# Antibody Fv variants against a Klebsiella AraC family regulator

The target was an AraC family transcriptional regulator from Klebsiella.

Target sequence: MEQHAGDFSVTVRDVRQLTQTESDLLTLLWVLEGSVNLAVAEGASQPLAADGLAIVNRNRRWSLRSAGANAVMILTLSASWLARLDNAFFAVDYQITPRTRDADDGLRRLMRQLLVSGLVNHPGHYRLEANRWLSEIALLLATRFSQPIASTPRRDTEKMEPENSQRGGADRG

Starting design: VH: QVQLKQSDAELVKPGASVKISCKASGYGFTTSLYHWVKQKPEQGLDWIGYIYPLLGITKYNEKFKDKVTLTADKSSSTASMHLNSLTSEDSAVYFCKRQLGNLEYWGQGTTLTVSS VL: DILMTQSHKFMSTSVGDRVSITCKASQDIYNYLAWYQQKPGRSPKVLIYSASNRYTGVPDRFTGSGSGTDFTLTISNVQSEDLTDYFCQQSFDYPYTFGVGTKLELK

The predicted pose of the binder on its target:
């Protein structure tokens, strides 16, 4: 299923291989059934199990792969729309972390409401309902999922011992 | 090629219940909408409702809300419609329709005859 | 409930003719309208979705037009296999509703 209004897109897909180039879209991924593997930019492939939730910030390549049957909700939010709601929205990045665990279900519930709204083809009512849920999603992202922009994987330098890990997702200053 | 296979015609007594099934083949069972439609020769087509198996969501035409229950079984890729308290007014051909985006696939129809 | 009215239950035509079947909604349904063909004893077959988009595999002699409340299915160069029943259906608001149908017959 796909909904598009220029400001956002909702798609549910059974993914085998999907690659997305860099764009100014904020992407939310929710694995509704099965599992997939997500790779963001040059990072390592990470598994997303059933009910798994991920955020891909703007201007990152990303890909999904799976060998089995699955269903992934893909929600994209345009930068122009989000900036009109909150002109500082993109002063930060967004991420699922252990500290967001108590908000993760809230995000899933809002995304579910948005998906359910798209099952009915009522242009006027759909756009009103979708804007309600998108605004609540944006508020939840801003208040519970925000992180400083990871423009450079910061290692302060230096740990006593490097971990062989990449800069993406390591410590920062 | 996507196919929908409906269960065989039924002849039943008033007051009984019946289940009409619709088995889907191919990918995307849970990500498709399964609509049900009633057709009587003189009254045309009535939309009964749909089920979306991925989220377990159903929507019913209020006209059928107390008559019909829609279910889906992911393991057998089967959508089913349960009709209760049958009367002669329930005699009709019933169709399931699988909707995936703009794509539609119709079952062959199941004739239900309720006769005393 | 949105009432879908097909004003002609029967229409007569000849092979090779151009015929137009009409459908009127009791309220604005924008372009949320589909046209179906149904042969006796068979399930419906979608011809047009979203008022004007031809479904995959449907011959180009079938054309849907209109928006709002007034919709038309036009069959150019009618073929003998086209002499059957045609229904419109709205999917704008619940419950989804159908027109009663128009039977196209040989003159």
């Amino acid at each position: 299923m796909e909904q598009h209004a220029g400001d956002f897109s909702v798609t549910v897909r059974d993914v085998r291989q999907l690659t997305q180039t860099e764009s100014d879209l904020l992407t939310l991924l929710w694995v509704l059934e099965g599992s997939v593997n997500l790779a963001v930019a040059e990072g390592a492939s990470q598994p997303l199990a059933a009910d798994g939730l991920a955020i891909v910030n703007r201007n990152r390549r990303w890909s999904l792969r799976s060998a089995g049957a699955n269903a992934v909700m893909i929600l994209t939010l345009s930068a122009s729309w989000l900036a009109r709601l909150d002109n500082a929205f993109f002063a930060v990045d967004y991420q699922i972390t252990p500290r967001t665990r108590d908000a993760d279900d809230g995000l899933r519930r809002l995304m579910r409401q948005l998906l359910v709204s798209g099952l009915v083809n009522h242009p006027g009512h759909y756009r009103l309902e979708a804007n309600r849920w998108l605004s609540e999603i944006a508020l939840l992202l801003a208040t519970r999922f925000s992180q400083p922009i990871a423009s450079t994987p910061r290692r302060d330098t230096e740990k006593m011992e490097p971990e062989n890990s990449q800069r993406g997702g390591a410590d920062r200053g | 090629q996507v196919q929908l296979k409906q269960s065989d015609a039924e002849l039943v007594k008033p007051g009984a219940s019946v289940k009409i099934s619709c088995k889907a083949s191919g990918y995307g069972f849970t990500t498709s909408l399964y609509h049900w439609v009633k057709q009587k020769p003189e009254q045309g087509l009535d939309w009964i409702g749909y089920i979306y198996p991925l989220l377990g969501i159903t929507k019913y035409n209020e006209k059928f809300k107390d008559k019909v229950t829609l279910t889906a079984d992911k393991s057998s890729s089967t959508a089913s419609m349960h009709l209760n308290s049958l009367t002669s007014e329930d005699s009709a051909v019933y169709f399931c329709k699988r909707q995936l985006g703009n794509l539609e696939y119709w079952g062959q129809g199941t004739t239900l005859t309720v006769s005393s | 409930d949105i009432l879908m009215t097909q004003s002609h239950k029967f229409m007569s035509t000849s092979v090779g003719d151009r015929v137009s079947i009409t459908c009127k909604a009791s309220q604005d349904i924008y372009n949320y309208l589909a046209w179906y063909q149904q042969k006796p004893g068979r399930s419906p077959k979608v011809l047009i979705y979203s008022a004007s988009n031809r479904y995959t595999g449907v011959p180009d002699r079938f054309t849907g037009s209109g928006s709002g409340t007034d919709f038309t299915l036009t069959i150019s160069n009618v073929q003998s296999e086209d002499l059957t029943d045609y229904f419109c259906q709205q999917s704008f608001d619940y419950p989804y509703t159908f027109g009663v149908g128009t039977k196209l017959e040989l003159k």

All structures and binding outcomes described here were predicted by computation, and none was measured in an assay.

## CDR-L3 and the heavy-chain loops

The first variant combined heavy L54F with light F92P (each chain is numbered sequentially). Heavy Leu54 had rested against target Leu32, Glu33 and Ala71, and light Phe92 against target His122 and Pro123. The pair was predicted to impair binding and was dropped. No reliable bound arrangement emerged. A larger ring may have crowded the first site, or proline may have distorted CDR-L3, but the effects could not be separated.

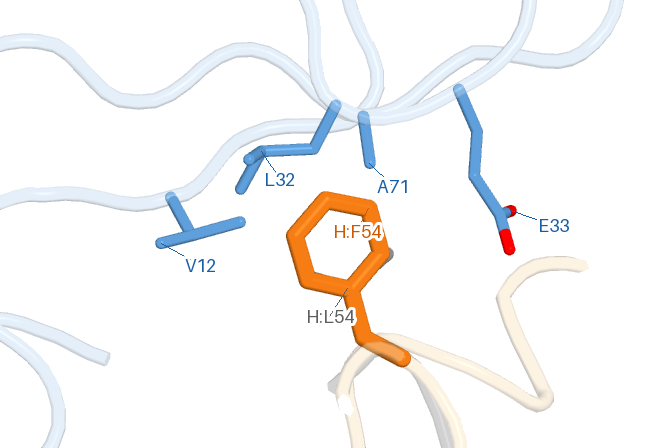
Heavy L54F is laid onto the earlier design's pose, with the old side chain in gray, the new one in orange and target Val12, Leu32, Glu33 and Ala71 in blue. These views use one predicted model apiece and draw its polar contacts as dashes; only those that persist from model to model count as bonds in the text.

Heavy L103F enlarged a CDR-H3 residue that had no consistent contact with the target. It underperformed the starting design in silico and could not be placed with confidence. The contacts did not explain the loss.

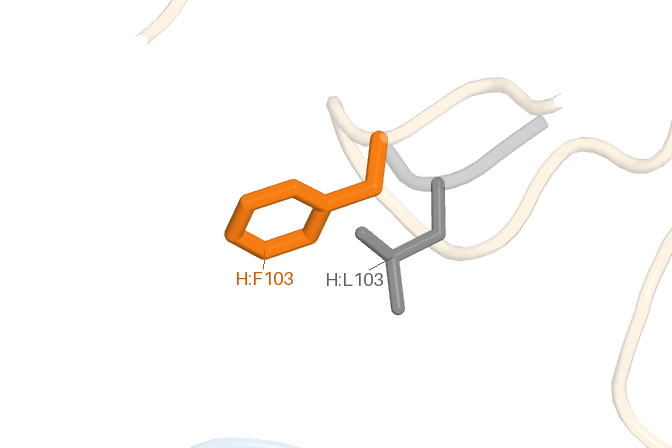
Heavy L103F is shown with no target residue near enough to be drawn.

Light F92E put a carboxylate in place of the ring that lay against target His122 and Pro123. This variant was expected to be a weaker binder than the starting design. Its position on the target was uncertain, but a charged, flexible side chain probably substituted poorly for ring-to-ring packing.

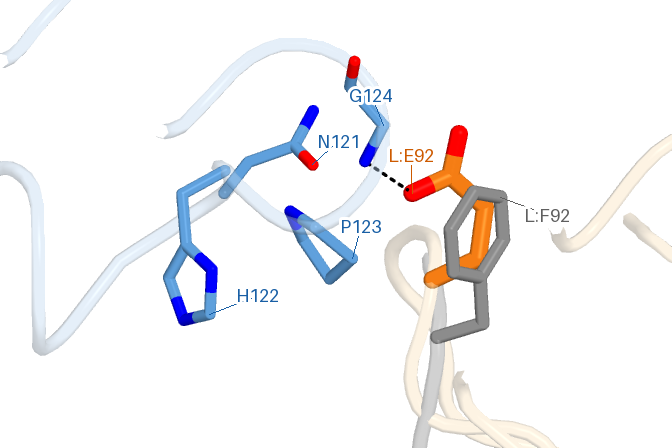
Light F92E is shown with target Asn121, His122, Pro123 and Gly124.

Light F92H offered the same two target residues an imidazole ring. The change was predicted to be damaging, and the starting design remained the best so far. Again no dependable complex emerged, suggesting that a smaller, more polar ring could not stand in for phenylalanine.

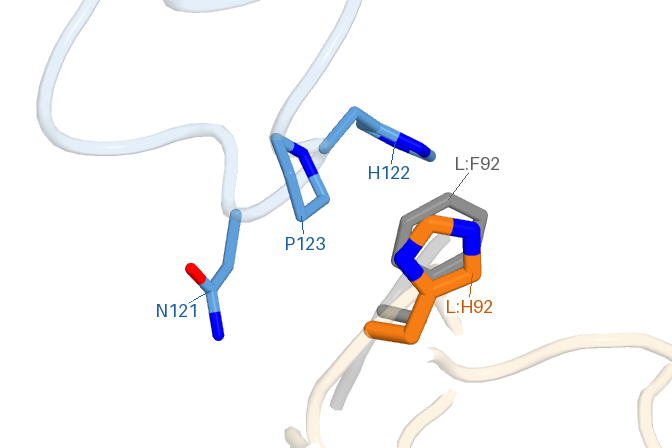
Light F92H is shown with target Asn121, His122 and Pro123.

## CDR-H1, CDR-H3 and CDR-L1

Heavy Y27V shortened a CDR-H1 residue that only grazed target Asp14 and Arg16. It was predicted to be tolerated, with no clear gain, and was not kept. Valine grazed the same residues, so the ring apparently contributed little in this design.

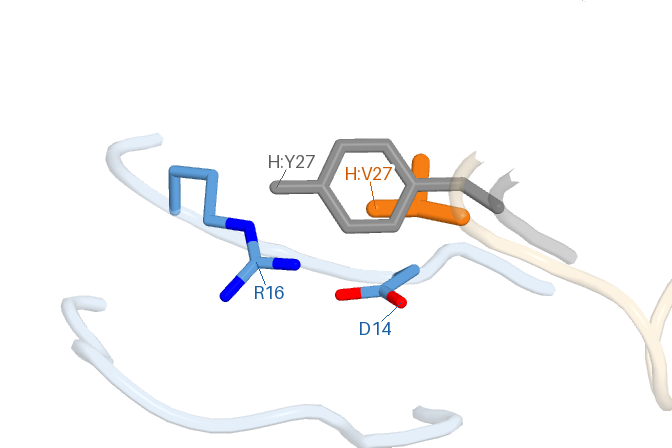
Heavy Y27V is shown with target Asp14 and Arg16.

Heavy L33Q introduced an amide in CDR-H1 where leucine had made marginal contact with target Leu119. The change was predicted to improve binding, making this the best design so far. Heavy Gln33 remained just as marginal, while light Asp93 lost its hydrogen bond to target His122. The contacts therefore did not account for the gain.

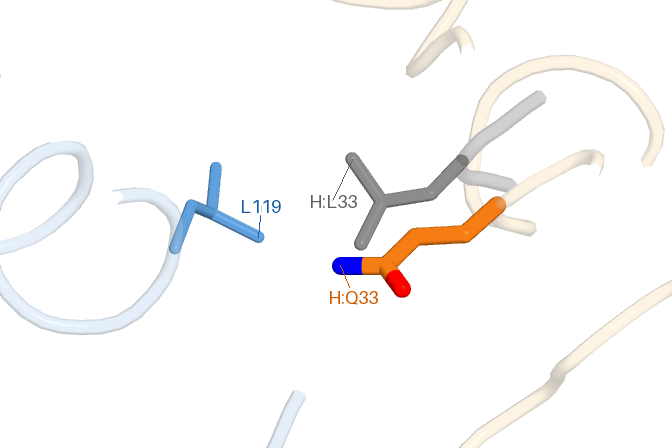
Heavy L33Q is shown with target Leu119.

The next variant added heavy Q99K and light Y32F. Heavy Gln99 in CDR-H3 had no lasting target contact, whereas light Tyr32 in CDR-L1 leaned on target Pro123. The variant outperformed the best design so far in silico, and both changes were carried forward. Heavy Lys99 still had no steady partner, and light Phe32 now met target Gly124. Light Phe92 left target Pro123, gaining contact with His125 and a hydrogen bond between its own backbone and that of Gly124. Light Asp93 recovered its bond to target His122. A closer fit to this target loop may explain the gain, although neither change could be credited alone.

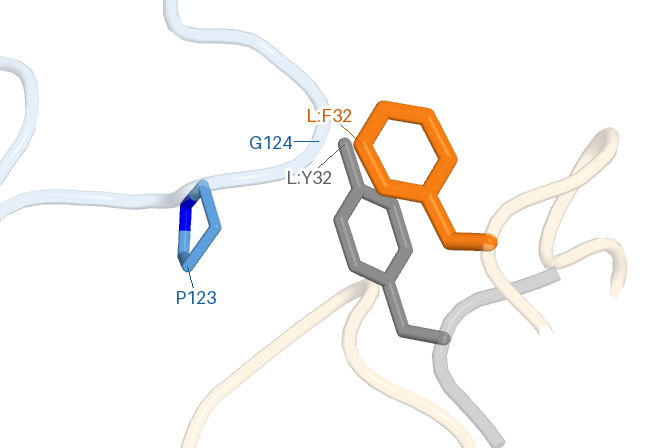
Light Y32F is shown with target Pro123 and Gly124.

## The target helix and adjoining loop

Heavy I57V removed a methyl group from a CDR-H2 residue that touched Val116 in the target helix. It was predicted to impair binding and was not retained. Heavy Val57 contacted target Leu119 instead, light Phe32 returned to target Pro123, and light Phe92 lost its packing and backbone bond with target Gly124. The longer isoleucine may have helped to seat both chains.

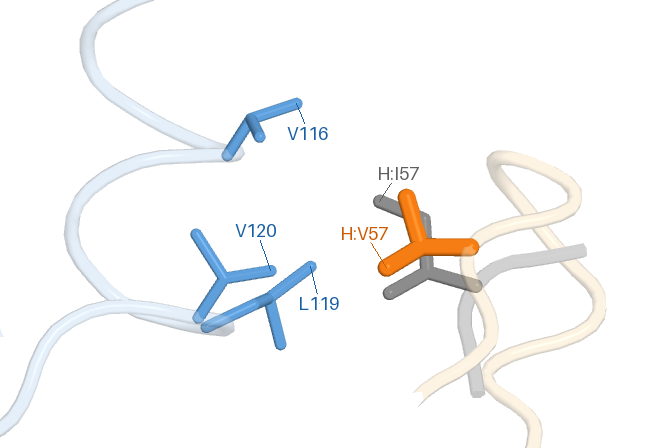
Heavy I57V is shown with target Val116, Leu119 and Val120.

Light S91L enlarged a CDR-L3 residue that brushed target Pro123. The variant underperformed the best design so far in silico. Leucine made no closer contact, and light Phe32 and Phe92 both shifted from target Gly124 to Pro123, losing the backbone bond. The added bulk probably disturbed the fit of the neighboring rings.

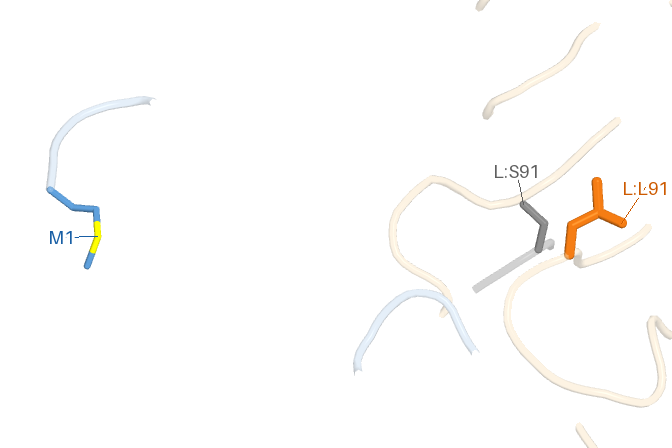
Light S91L is shown with target Met1.

Heavy Y52Q and light Y94S replaced two aromatic residues with smaller polar ones. Heavy Tyr52 had lain against target Leu119, while light Tyr94 had hydrogen-bonded to that residue's backbone and touched target Pro123. Together the changes were predicted to be severely damaging and were discarded. No trustworthy arrangement was found, plausibly because too much packing around Leu119 had been removed, though the share of each change was unknown.

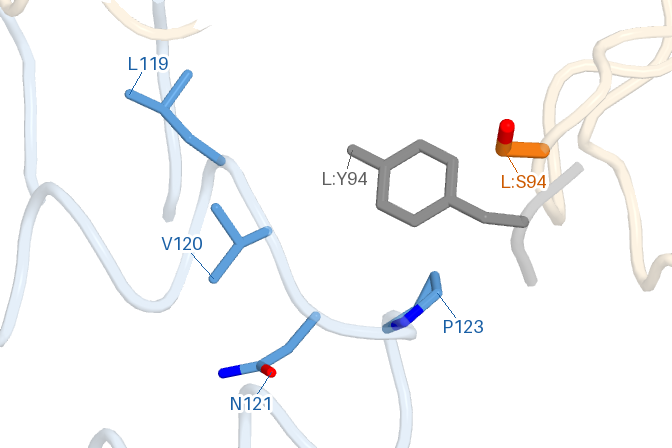
Light Y94S is shown with target Leu119, Val120, Asn121 and Pro123.

## The target strands and nearby helix

Heavy L54S was paired with heavy L100A. Leu54 had covered target Leu32, Glu33 and Ala71, whereas Leu100 had only skimmed target Val12. The variant was expected to be a much weaker binder than the best design so far. Its placement was unresolved. Loss of nonpolar cover over the strands was a likely cause, but neither change was tested alone.

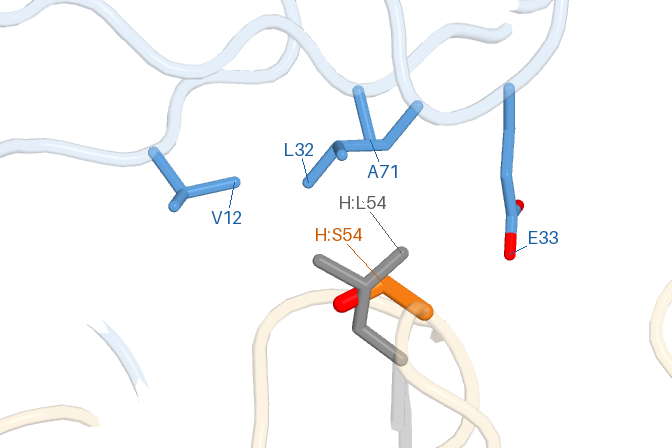
Heavy L54S is shown with target Val12, Leu32, Glu33 and Ala71.

Heavy T31I and heavy L55D altered a threonine that sat against target Val12 and Ala71 and a leucine that met target Leu115. The combination was predicted to impair binding greatly and was set aside. No reliable complex was obtained. Aspartate may have been costly to bury against leucine, and isoleucine may have crowded the strands.

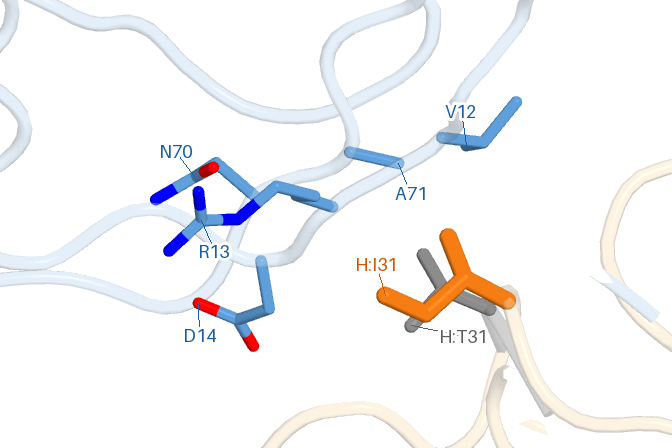
Heavy T31I is laid onto the earlier design's pose beside target Val12, Arg13, Asp14, Asn70 and Ala71.

## CDR-L3 and the end of the target helix

Heavy L55I was combined with light Y94F. Heavy Leu55 had touched target Leu115, and light Tyr94 had contacted target Pro123 and bonded to the Leu119 backbone. This variant underperformed the best design so far in silico. Heavy Ile55 reached both Leu115 and Leu119, while light Phe94 kept Pro123 but lacked the hydrogen bond. The missing hydroxyl was a plausible cause, although the altered branching at heavy position 55 could also have mattered.

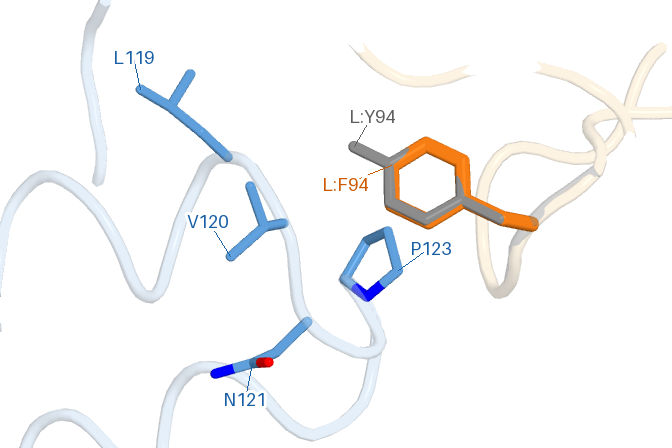
Light Y94F is shown with target Leu119, Val120, Asn121 and Pro123.

Light F92D and light Y94G removed two CDR-L3 rings. Phe92 had rested on target His122, Gly124 and His125, bonding to the first two through its backbone, and Tyr94 had engaged target Leu119 and Pro123. The pair was predicted to be highly damaging and was not kept. Light Asp92 retained the His122 bond and touched Pro123, but light Gly94 made no stable contact and light Phe32 lost Gly124. Much of the packing against the target loop thus disappeared, which probably explained the decline.

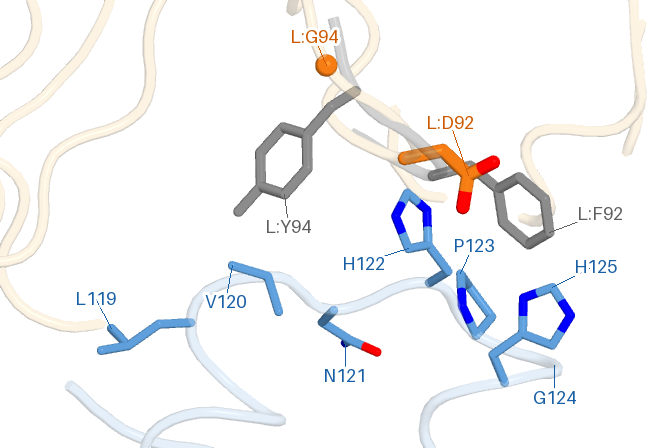
Light F92D and Y94G are shown with target residues Leu119 through His125.

Light F92L placed an aliphatic side chain where the ring had met target His122, Gly124 and His125. The result was expected to be a weaker binder, so phenylalanine stayed. Leucine only grazed target Asn121 and His122, and the Fv shifted. Heavy Leu55 gained a backbone hydrogen bond to target Arg112, and light Phe32 and Ser91 engaged target Asn121. However, the bonds from heavy Tyr50 to target Leu119 and from light Asp93 to target His122 were lost, as was the contact of light Phe32 with Gly124. Hydrophobicity alone seemed insufficient at this position.

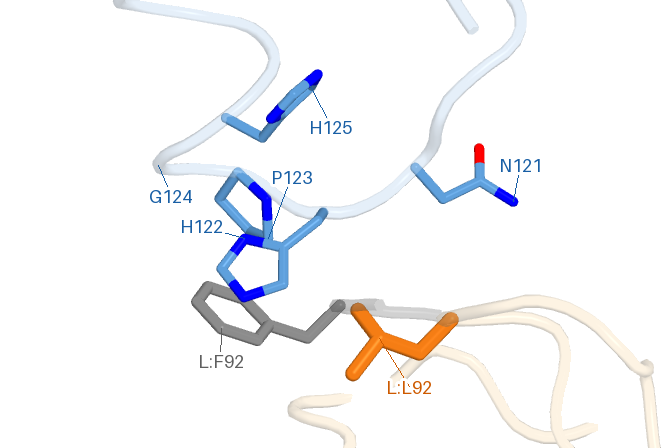
Light F92L is shown with target residues Asn121 through His125.

## CDR-H1 and CDR-L1

Heavy G28H and heavy T30K added bulk to CDR-H1. The Gly28 backbone had hydrogen-bonded to target Asp14, and Thr30 had both touched and bonded to target Glu33. The variant fell far below the best design so far, with the changes predicted to impair binding sharply. It had no well-defined placement. Although lysine could in principle pair with glutamate, the loop may have needed small residues to approach these acidic side chains.

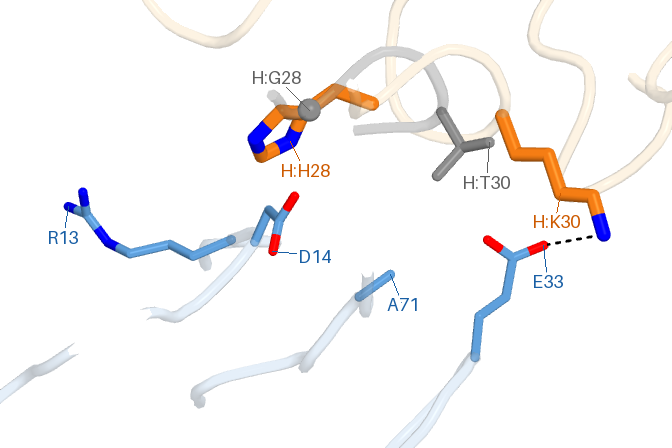
Heavy G28H and T30K are shown with target Arg13, Asp14, Glu33 and Ala71.

Light Y30Q replaced a CDR-L1 tyrosine that had no persistent target contact. The change was predicted to be advantageous and was kept. Light Gln30 made only glancing contact with target Gly124, too little to explain the gain.

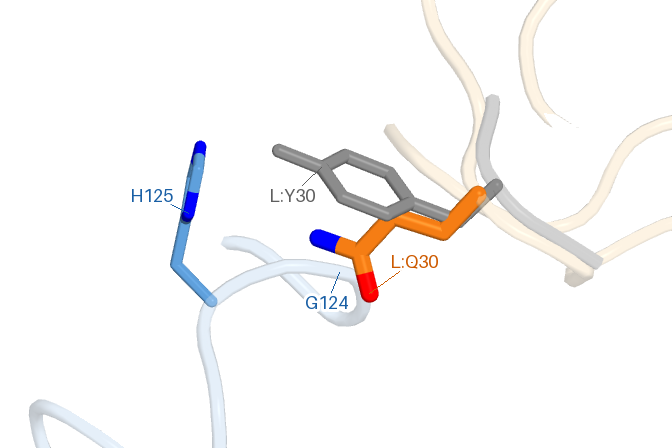
Light Y30Q is shown with target Gly124 and His125.

## The whole interface

The best design overall carried heavy L33Q and Q99K with light Y30Q and Y32F. It was expected to be a much stronger binder than the starting design, and its interface was modeled with confidence.

Final design: VH: QVQLKQSDAELVKPGASVKISCKASGYGFTTSQYHWVKQKPEQGLDWIGYIYPLLGITKYNEKFKDKVTLTADKSSSTASMHLNSLTSEDSAVYFCKRKLGNLEYWGQGTTLTVSS VL: DILMTQSHKFMSTSVGDRVSITCKASQDIQNFLAWYQQKPGRSPKVLIYSASNRYTGVPDRFTGSGSGTDFTLTISNVQSEDLTDYFCQQSFDYPYTFGVGTKLELK

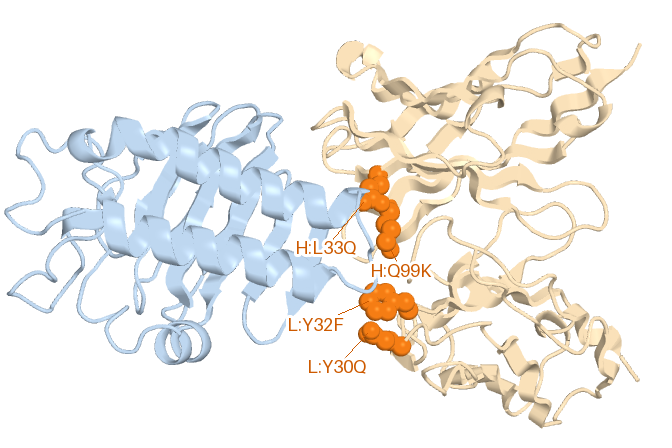
The final complex is shown with the target in pale blue, the binder in pale orange and the side chains that differ from the start as orange spheres.

On the target strands and nearby loop, the predictions favored compact residues: heavy Gly28 bonding to target Asp14, heavy Thr30 to target Glu33, and heavy Thr31 against target Val12 and Ala71. Heavy Leu54 supplied medium-sized nonpolar cover, and heavy Lys74 formed a salt bridge with Glu33. Along the target helix, they favored aliphatic heavy Leu55 and Ile57 and aromatic heavy Tyr52, with heavy Tyr50, heavy Lys59 and light Tyr94 donating hydrogen bonds to the backbone of target Leu119 and Val120. Many of these preferences rested on paired changes or on contacts alone.

At the target loop from His122 to His125, the best-supported preference was phenylalanine at light position 92, accompanied by light Phe32, light Asp93 and a small residue at light position 91. Glutamine was favored at the marginal heavy position 33 and light position 30. The predictions argued against removing the CDR-L3 rings, shortening the nonpolar CDR-H2 residues or making them polar, and enlarging heavy positions 28 and 30 together.